# A nanobody on the helical face of an XisI-like protein

A threonine near the start of the target, at the head of a helix, is the most distinctive residue of this site: it offers a binder both its side chain and its backbone. The target is an XisI-like fdxN element excision controlling factor protein from Cyanophyceae, and the binder is a nanobody. Everything said here about structure and binding was computed, not measured.

Target sequence: METLTYKQLIQDIIQNYADKHPQNQPIETQIVFDPQNHHYLLLYVGWEGEKQIYGCPIHVDIKDNKFWIQRDFTEEGIASQLLEAGVSKENIVLGFRSPFNRQFTDFAAS

Starting nanobody: QVKLEESGGGSVQTGGSLRLTCAASGRTSSIVAMGWFRQAPGKEREFVSGILRKFSITGYADSVKGRFTISRDNAKNTVDLQMNSLKPEDTAIYYCAAQRNLRDFEDEEGYDYWGQGTQVTVSS

Modelled complex:
């Protein structure tokens, strides 16, 4: 199964999130798309006074034609957006949950 | 339980334009993507363009990029294909198709519903 549409979908989801959640300087928003190795991330990097800001609200990988949600701190939820786009539950893995705990979700365990 | 009906086909001269419309009826809420394919005489059916129902994601075959534009109207359950700068090579039967589960737009086997087709003829 070709995954070109999956790559476009996750990039659009992450880009739209970044556009809707701009950060105030000096915090930088970094979008990291690696379609060759199938990693799609959004990072916040910077400082507020003496407090370092380094976070990754979104990290999704594509493995074997499935979305692996490794990190999702969004209010809307990455999984719900994928389902709305028509991605089957069997092609979504909640990677932020242990392999044991994934068995008690409606999504794929691996 | 989904019916797709194409309209807007016809004959035009090279350089002309046509607009195709595909109307979906029935259990249209199950549709997540729609697309256009075409089949010229003596050739295999080929992908032309696709669009997601709820996201601004489209795809185009290389042969039509820049000349064709796909769009949707979810309130009317329609998808349009605006075809500009038409060439004789665009002559074909154009088929509307729809996916229930998201697959790549080019994946012909990923489309669960198909229309009857509409003829487009481009003369020199």
């Amino acid at each position: 199964m070709e995954t070109l549409t999956y790559k476009q979908l996750i990039q659009d989801i992450i880009q739209n999130y970044a556009d809707k959640h701009p950060q105030n300087q000096p915090i930088e928003t970094q979008i990291v798309f690696d379609p060759q190795n199938h990693h799609y991330l959004l990072l916040y990097v910077g400082w507020e006074g003496e407090k370092q800001i380094y976070g990754c609200p979104i990290h999704v990988d594509i493995k074997d034609n499935k979305f692996w949600i490794q990190r999702d701190f969004t209010e809307e939820g990455i999984a719900s957006q994928l389902l709305e786009a028509g991605v089957s539950k069997e092609n979504i893995v909640l990677g932020f949950r242990s392999p044991f705990n994934r068995q008690f979700t409606d999504f794929a365990a691996s | 339980q989904v019916k797709l009906e194409e309209s807007g086909g016809g004959s035009v001269q090279t350089g002309g334009s046509l607009r195709l419309t595909c109307a979906a009826s029935g259990r249209t809420s199950s549709i997540v993507a729609m697309g256009w394919f075409r089949q010229a005489p003596g050739k295999e059916r080929e992908f032309v363009s696709g669009i997601l129902r709820k996201f601004s994601i489209t795809g185009y075959a290389d042969s039509v990029k820049g000349r064709f534009t796909i769009s949707r109207d979810n309130a009317k359950n329609t998808v349009d294909l605006q075809m500009n700068s038409l060439k004789p090579e665009d002559t074909a039967i154009y088929y509307c198709a729809a996916q229930r589960n998201l697959r790549d737009f080019e994946d012909e086997e990923g489309y669960d519903y198909w229309g009857q087709g509409t003829q487009v003829t481009v003369s020199s």

Both chains are numbered sequentially, so the nanobody numbers follow no antibody scheme.

## The site and the starting interface

That threonine is T5. The target's first helix also supplied L4, Y6, Q8, L9, D12 and I13, while a second helix supplied Q81, E84 and A85 and ran into a loop of G86, V87 and S88. The site was therefore mixed: a greasy strip of L9, I13 and A85, with acids at D12 and E84 and polar groups around T5.

In the starting pose, the binder's CDR1 residue V32 lay against A85 and G86. From CDR2, K54 sat on E84, F55 reached L9, I13 and A85, and I57 covered Q8, L9 and D12. In CDR3, N101 hydrogen-bonded to S88, and L102 covered T5, Y6 and G86 while pairing backbone to backbone with G86. R103 rested on M1. D104 hydrogen-bonded to the T5 side chain and to the backbone of L4 and T5, but its negative charge lay close to that of E2.

## CDR2 and the tip of CDR3

The first mutant combined L52P + F55Q + I57F + D104R, and it was far less likely to bind than the starting design, by the model. The binder no longer had a dependable placement, so its new contacts cannot be read. Before the change, F55 filled the greasy strip and D104 held T5. Glutamine is polar and arginine reverses the charge of aspartate, so either may have hurt, but four mutations together cannot be untangled. The starting design remained the running best.

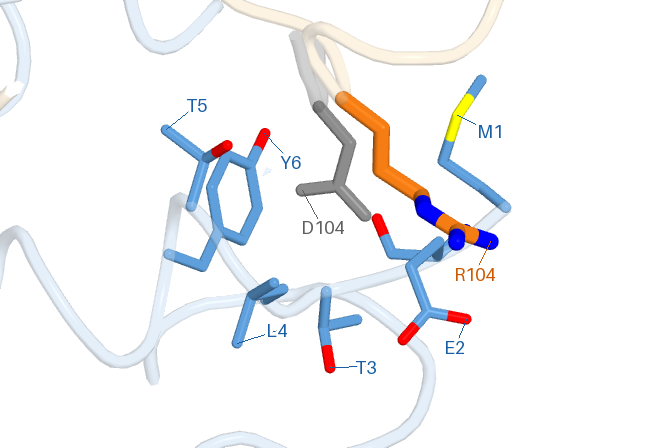
The D104R mutation laid onto the earlier pose, with the old side chain in gray, the new one in orange and target residues M1, E2, T3, L4, T5 and Y6 in blue. The close-ups each come from a single predicted structure, whose polar contacts are dashed; a bond that most other predictions lack is treated as absent in the text.

N101T came next, alone in CDR3, and was predicted to boost binding. It became the running best. The contacts do not explain why: N101 had hydrogen-bonded to the target's S88, whereas T101 made only light contact with G86 and S88. On paper that is a loss, so the source of the predicted gain stays open.

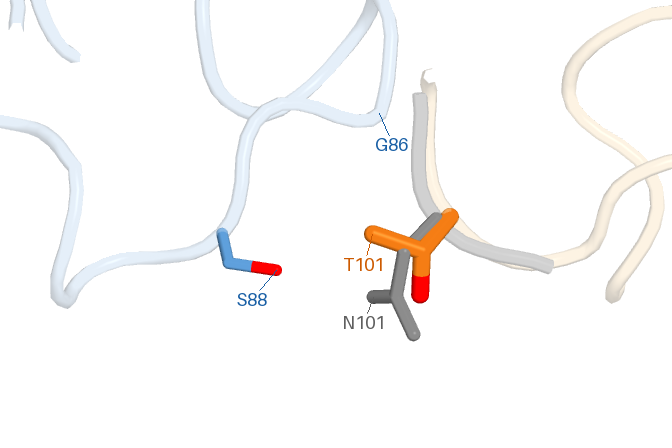
The N101T mutation beside target residues G86 and S88.

L102I was tested by itself on that background. By the model it was much less likely to bind, and the running best stood. L102 had been covering T5, Y6, A85 and G86, with its backbone paired to G86; with isoleucine the model could not settle on a pose. The two side chains are equally greasy and nearly equal in size, so the likely inference is that this pocket is sensitive to side-chain shape.

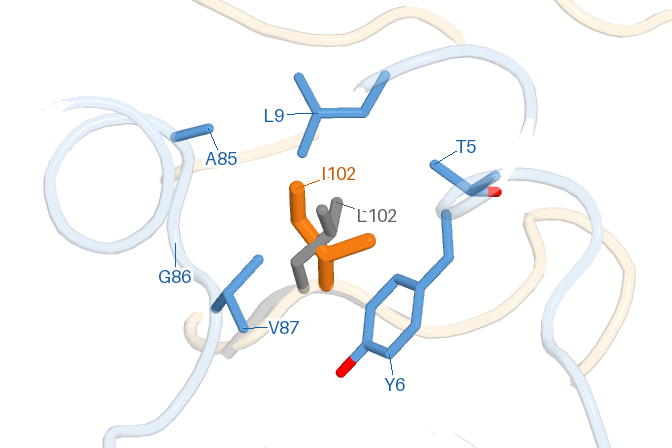
The L102I mutation among target residues T5, Y6, L9, A85, G86 and V87.

The same position then took an aromatic residue, L102W. This mutant, too, was predicted to diminish binding by a large margin, and it was not carried forward. Leucine's contacts with T5, Y6, A85 and G86 were again replaced by an unreliable placement. Tryptophan is far bulkier than leucine, and it probably asked for more room than the site offers.

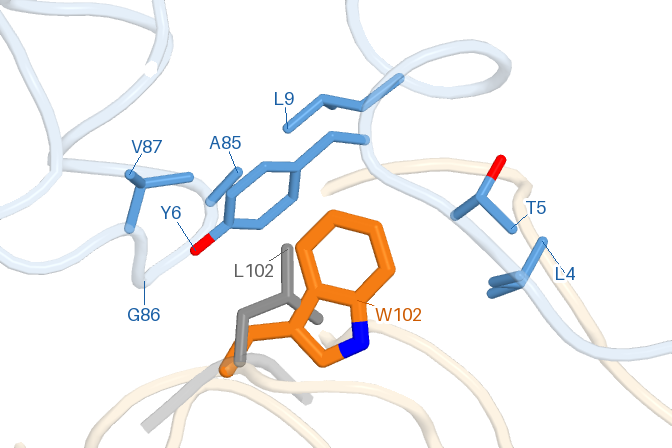
The L102W mutation among target residues L4, T5, Y6, L9, A85, G86 and V87.

In CDR2, K54I gave a mutant that the model rated far less likely to bind, leaving the running best unchanged. Here the pose survived, which makes the comparison clearer. K54 had formed a salt bridge with the target's E84. I54 still lay against E84 and gained A85, but it carries no charge. The lost charge pairing is the probable cause of the predicted drop.

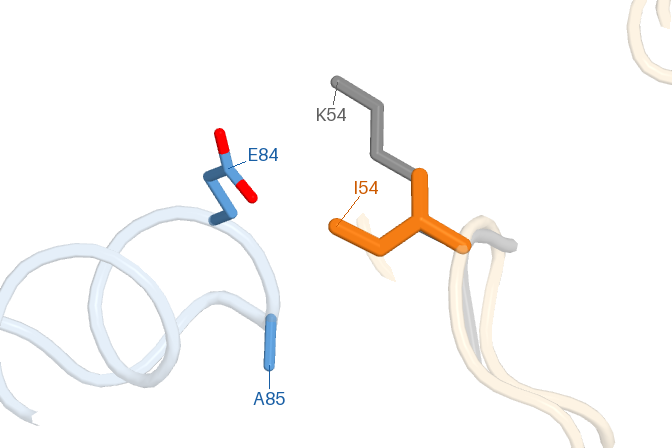
The K54I mutation beside target residues E84 and A85.

## D104 and its CDR3 neighbours

R103S + D104Y changed two adjacent CDR3 residues. The pair was predicted to diminish binding, plainly though not drastically, and was set aside. Position 103 brushed T5 before and after. At 104, the aspartate's hydrogen bonds to the side chain and backbone of T5 disappeared, and the tyrosine lay against M1 instead. Losing those polar contacts may account for the result, although the pair does not separate the two mutations.

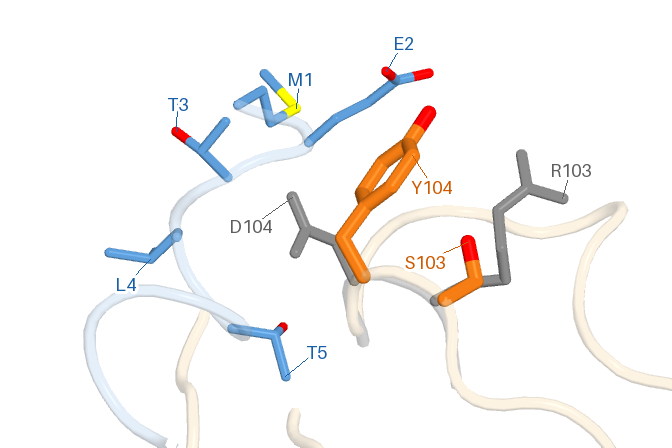
The D104Y and R103S mutations near target residues M1, E2, T3, L4 and T5.

The next mutant joined V32A in CDR1 to D104W in CDR3. It was much less likely to bind, by the model, so the running best stayed in place. V32 had rested on A85 and G86, while D104 had bonded to T5; neither replacement could be placed with confidence. Alanine covers less greasy surface than valine, and tryptophan lacks aspartate's charge. Either change could have contributed.

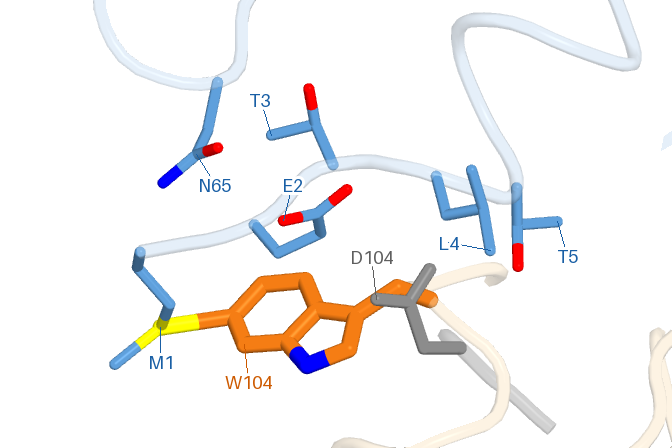
The D104W mutation near target residues M1, E2, T3, L4, T5 and N65.

Four mutations were then combined as K54R + F55Y + L102D + D104G. Predicted binding fell a long way, and the mutant was dropped. It disturbed the salt bridge to E84, the aromatic contact with L9, I13, E84 and A85, the leucine beside Y6 and the hydrogen bonds to T5 all at once, and no trustworthy pose remained. Arginine keeps lysine's positive charge, but L102D puts a charge where a greasy side chain had been, a plausible contributor among several.

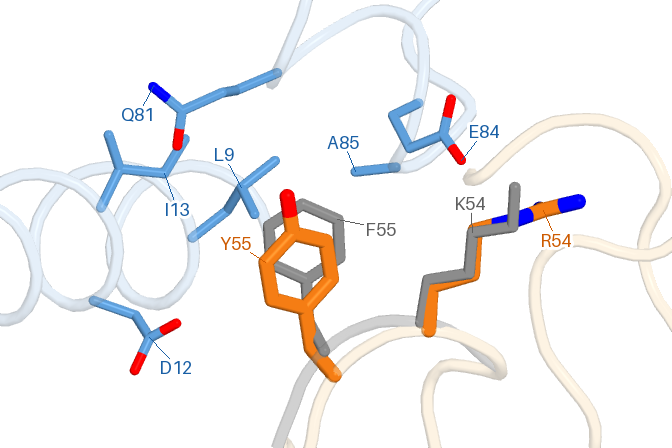
The F55Y and K54R mutations laid onto the earlier pose, near target residues L9, D12, I13, Q81, E84 and A85.

F105L, a single CDR3 mutation, was predicted to boost binding and became the new running best. F105 had only grazed T5. With leucine there, the binder's backbone at 105 hydrogen-bonded to T5. Nearby, the backbone of L102 gained a hydrogen bond to Y6, and its side chain reached V87. The smaller residue may have let this stretch of CDR3 sit closer to the target.

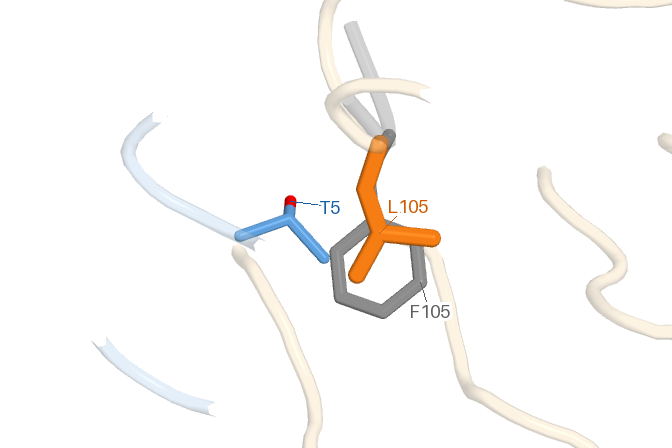
The F105L mutation beside target residue T5.

## The CDR2 edge beside Q8 and D12

I57V + R103A paired a CDR2 mutation with one in CDR3. By the model this mutant was more likely to bind, and it was carried forward. V57 kept its contact with Q8 but gave up L9 and D12. Elsewhere, F55 reached Q81 and the backbone of S56 hydrogen-bonded to D12, while L102 lost its backbone bond to Y6. Position 103 touched T5 lightly throughout. The smaller valine may have let CDR2 resettle, but the pair leaves the credit undivided.

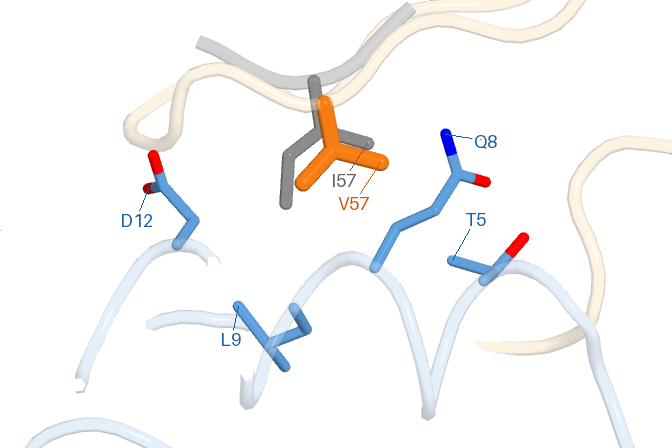
The I57V mutation near target residues T5, Q8, L9 and D12.

With that background, S56T + T101S + L102T + L105Y were introduced together. The model predicted a large loss of binding, and the running best was kept. The pose became unreliable, putting in doubt the backbone bonds from S56 to D12 and from L105 to T5, as well as L102's broad contact from T5 to V87. Threonine at 102 is more polar than leucine and suits that greasy contact less well, though three other mutations share the blame.

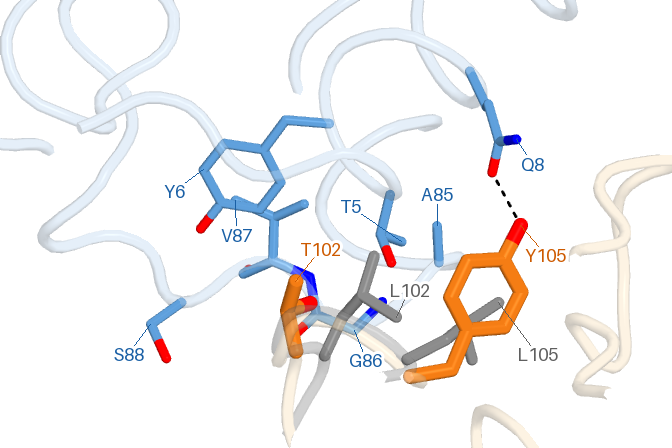
The L102T and L105Y mutations near target residues T5, Y6, Q8, A85, G86, V87 and S88.

V32Q + F55Y altered CDR1 and CDR2 in one mutant, which was far less likely to bind by the model and went no further. V32 had covered A85 and G86, and F55 had covered L9, I13, Q81 and A85. Both mutations add polarity to greasy contacts, which may be why no confident placement was found. Which one mattered more cannot be told.

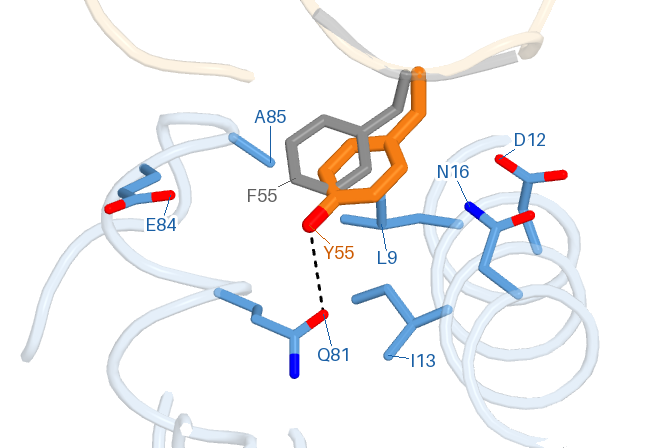
The F55Y mutation near target residues L9, D12, I13, N16, Q81, E84 and A85.

S56P + R100E + T101V + E106P followed, and predicted binding was essentially unchanged, so the running best was retained. P56 rested on D12, where the backbone of S56 had hydrogen-bonded. V101 kept the light contacts with G86 and S88, E100 still had no steady partner, and P106 brushed T5. Small exchanges of this kind may simply have balanced out.

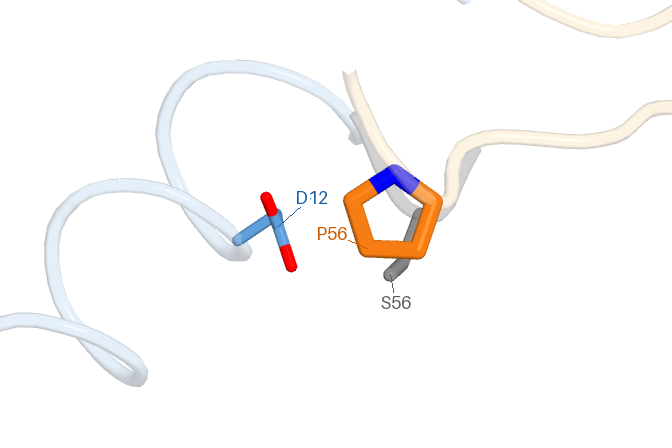
The S56P mutation beside target residue D12.

S56P appeared again in the next mutant, now as S29D + S56P + R100L + E106A. This combination was predicted to boost binding and became the running best. P56 again traded the backbone bond to D12 for direct packing. The other three positions had no steady contact with the target before or after. The contacts therefore do not explain the gain, and no single mutation can claim it.

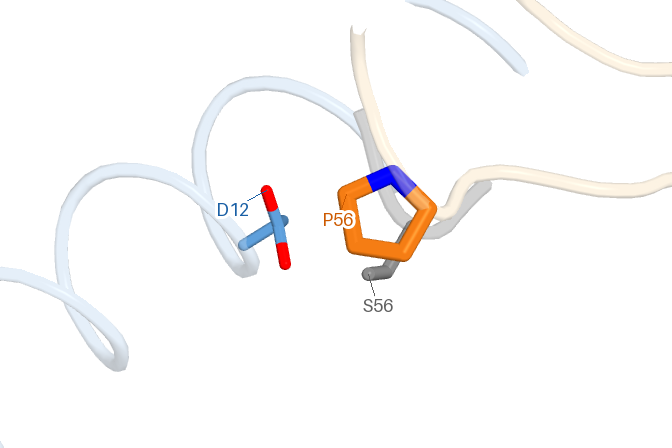
The S56P mutation beside target residue D12, in the combination with S29D, R100L and E106A.

## L52, V57 and the loops around T5

L52T + L105D joined a CDR2 mutation to one in CDR3, and the mutant was predicted to bind far more weakly. The running best was unaffected. L52 had made light contact with T5, L9 and A85; L105 had packed on T5 and bonded to it through the backbone. Neither new residue had a reliable position. Aspartate brings a charge to a spot that leucine had filled with a greasy side chain, a likely but unproven part of the problem.

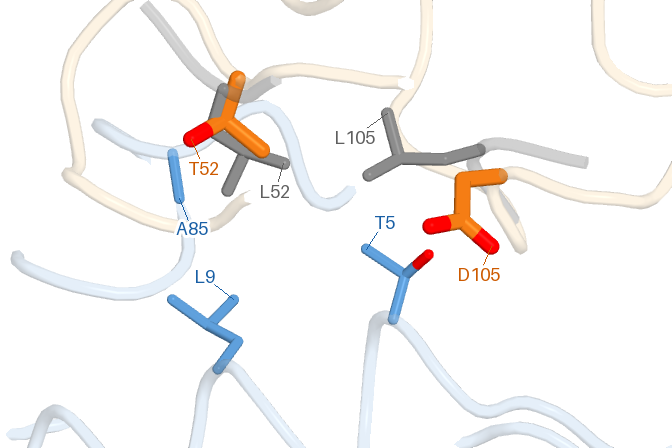
The L105D and L52T mutations near target residues T5, L9 and A85.

D104Y was now tested without a partner. By the model it was far less likely to bind, and it was rejected. Y104 touched T3 and N65 and hydrogen-bonded to N65, but the aspartate's bonds to the T5 side chain and to the backbone of L4 and T5 were gone. V57 picked up T5 and L9, while F55 lost Q81, L102 lost Y6 and L105 lost its packing on T5. The new contacts apparently did not make up for the acid's hydrogen bonds.

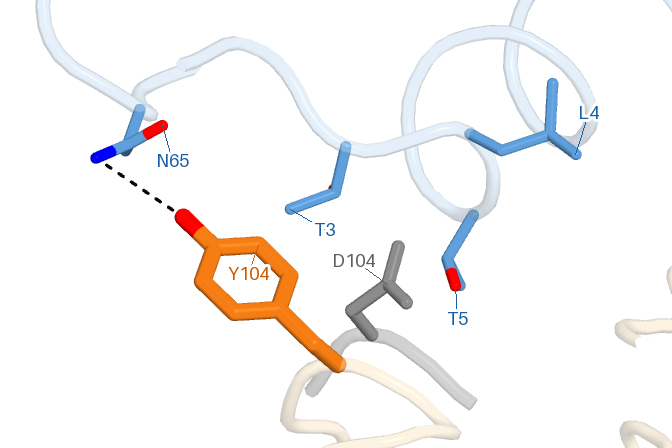
The D104Y mutation near target residues T3, L4, T5 and N65.

V57K, also a single mutation, was predicted to diminish binding severely, and the running best did not change. V57 had made a modest contact with Q8, yet lysine in its place left the binder without a dependable pose. Lysine is longer and charged, and this edge of the interface seems to suit a compact, uncharged side chain.

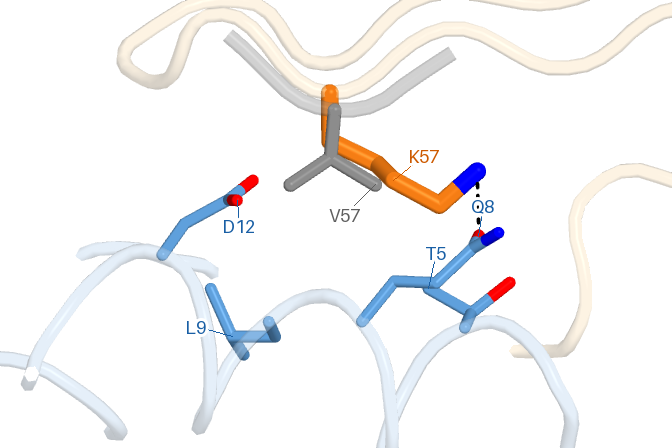
The V57K mutation near target residues T5, Q8, L9 and D12.

P56F + V57E + D104A + L105Y spread four mutations over CDR2 and CDR3. The predicted loss was again large, and nothing was carried forward. The mutant put at risk P56's contact with D12, V57's with Q8, and the bonds to T5 from D104 and from the backbone of L105. Alanine cannot replace aspartate's side-chain hydrogen bonds, which is one probable factor, but the combination isolates none.

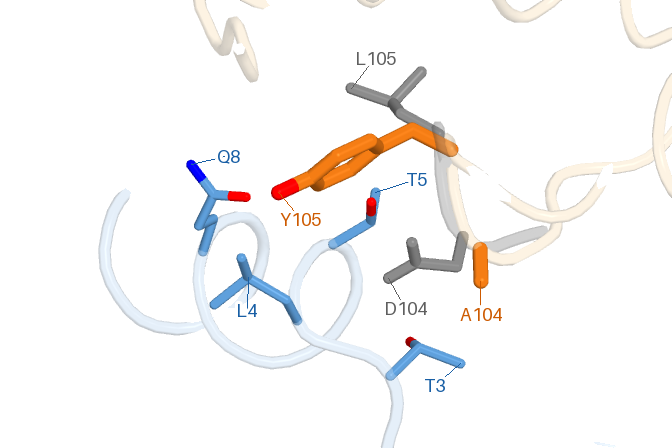
The D104A and L105Y mutations laid onto the earlier pose, near target residues T3, L4, T5 and Q8.

L52I, a single CDR2 mutation, left predicted binding about where it was, and the running best was kept. Leucine and isoleucine made the same light contacts with T5, L9 and A85. They are alike in size and greasiness, which fits the lack of change.

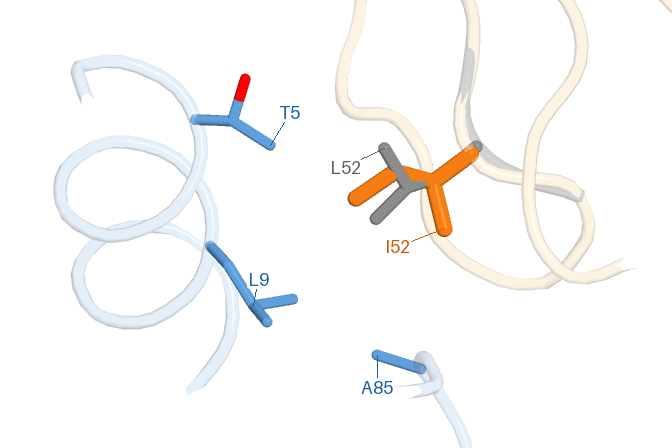
The L52I mutation near target residues T5, L9 and A85.

## The final interface

The overall best was the S29D + S56P + R100L + E106A mutant, which also carried the earlier N101T, F105L, I57V and R103A. It was predicted to bind far better than the starting design, and its modelled interface was confident.

Final nanobody: QVKLEESGGGSVQTGGSLRLTCAASGRTDSIVAMGWFRQAPGKEREFVSGILRKFPVTGYADSVKGRFTISRDNAKNTVDLQMNSLKPEDTAIYYCAAQLTLADLADEEGYDYWGQGTQVTVSS

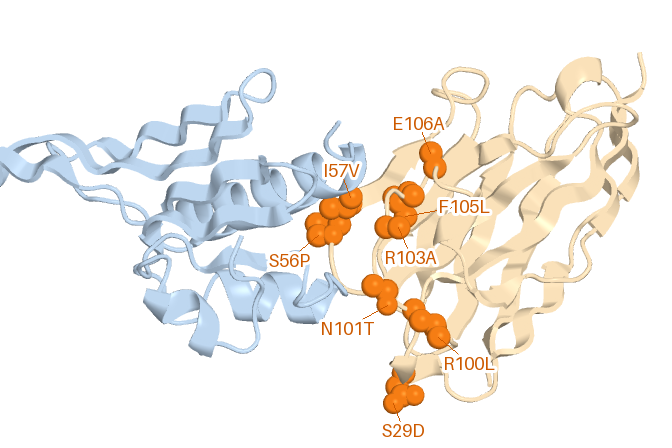
The whole final complex, with the target in pale blue, the binder in pale orange and the side chains that differ from the start as orange spheres.

## What this target wants from a binder

The predictions favor an acid at binder position 104, where aspartate hydrogen-bonds to T5 and to the backbone of L4. Tyrosine alone there was costly, and every combination that replaced this aspartate also fell. Position 102 favors leucine itself, facing T5, Y6, A85, G86 and V87: isoleucine and tryptophan each failed alone, and mutants with aspartate or threonine there did no better.

Facing E84, position 54 favors a positive charge. Isoleucine alone lost heavily, while arginine was seen only among other mutations and remains unsettled. Position 57, beside Q8, favors a small greasy residue. Valine arrived in a successful pair, lysine alone was harmful, and phenylalanine and glutamate appeared only in failed combinations.

Phenylalanine at 55 and valine at 32 fit the greasy surface around L9, I13, A85 and G86, but their replacements were never tested alone, so the case for them is weaker. Leucine at 105 improved on phenylalanine, whereas tyrosine and aspartate appeared only in mutants that lost. Position 52 accepted leucine or isoleucine equally.

Near S88, threonine at 101 was favored over asparagine despite giving up a hydrogen bond, a reminder that contact lists do not explain every prediction. At 56, proline was compatible with good predicted binding beside D12, but its own contribution is unknown. The same caution applies to the mutations at 29, 100 and 106, which had no steady contact with the target in the final design.

On these predictions, a binder for this site should keep the acid at T5, the leucine beside Y6 and the positive charge at E84. It should avoid charge at position 57, and bulk or a change of side-chain shape at 102.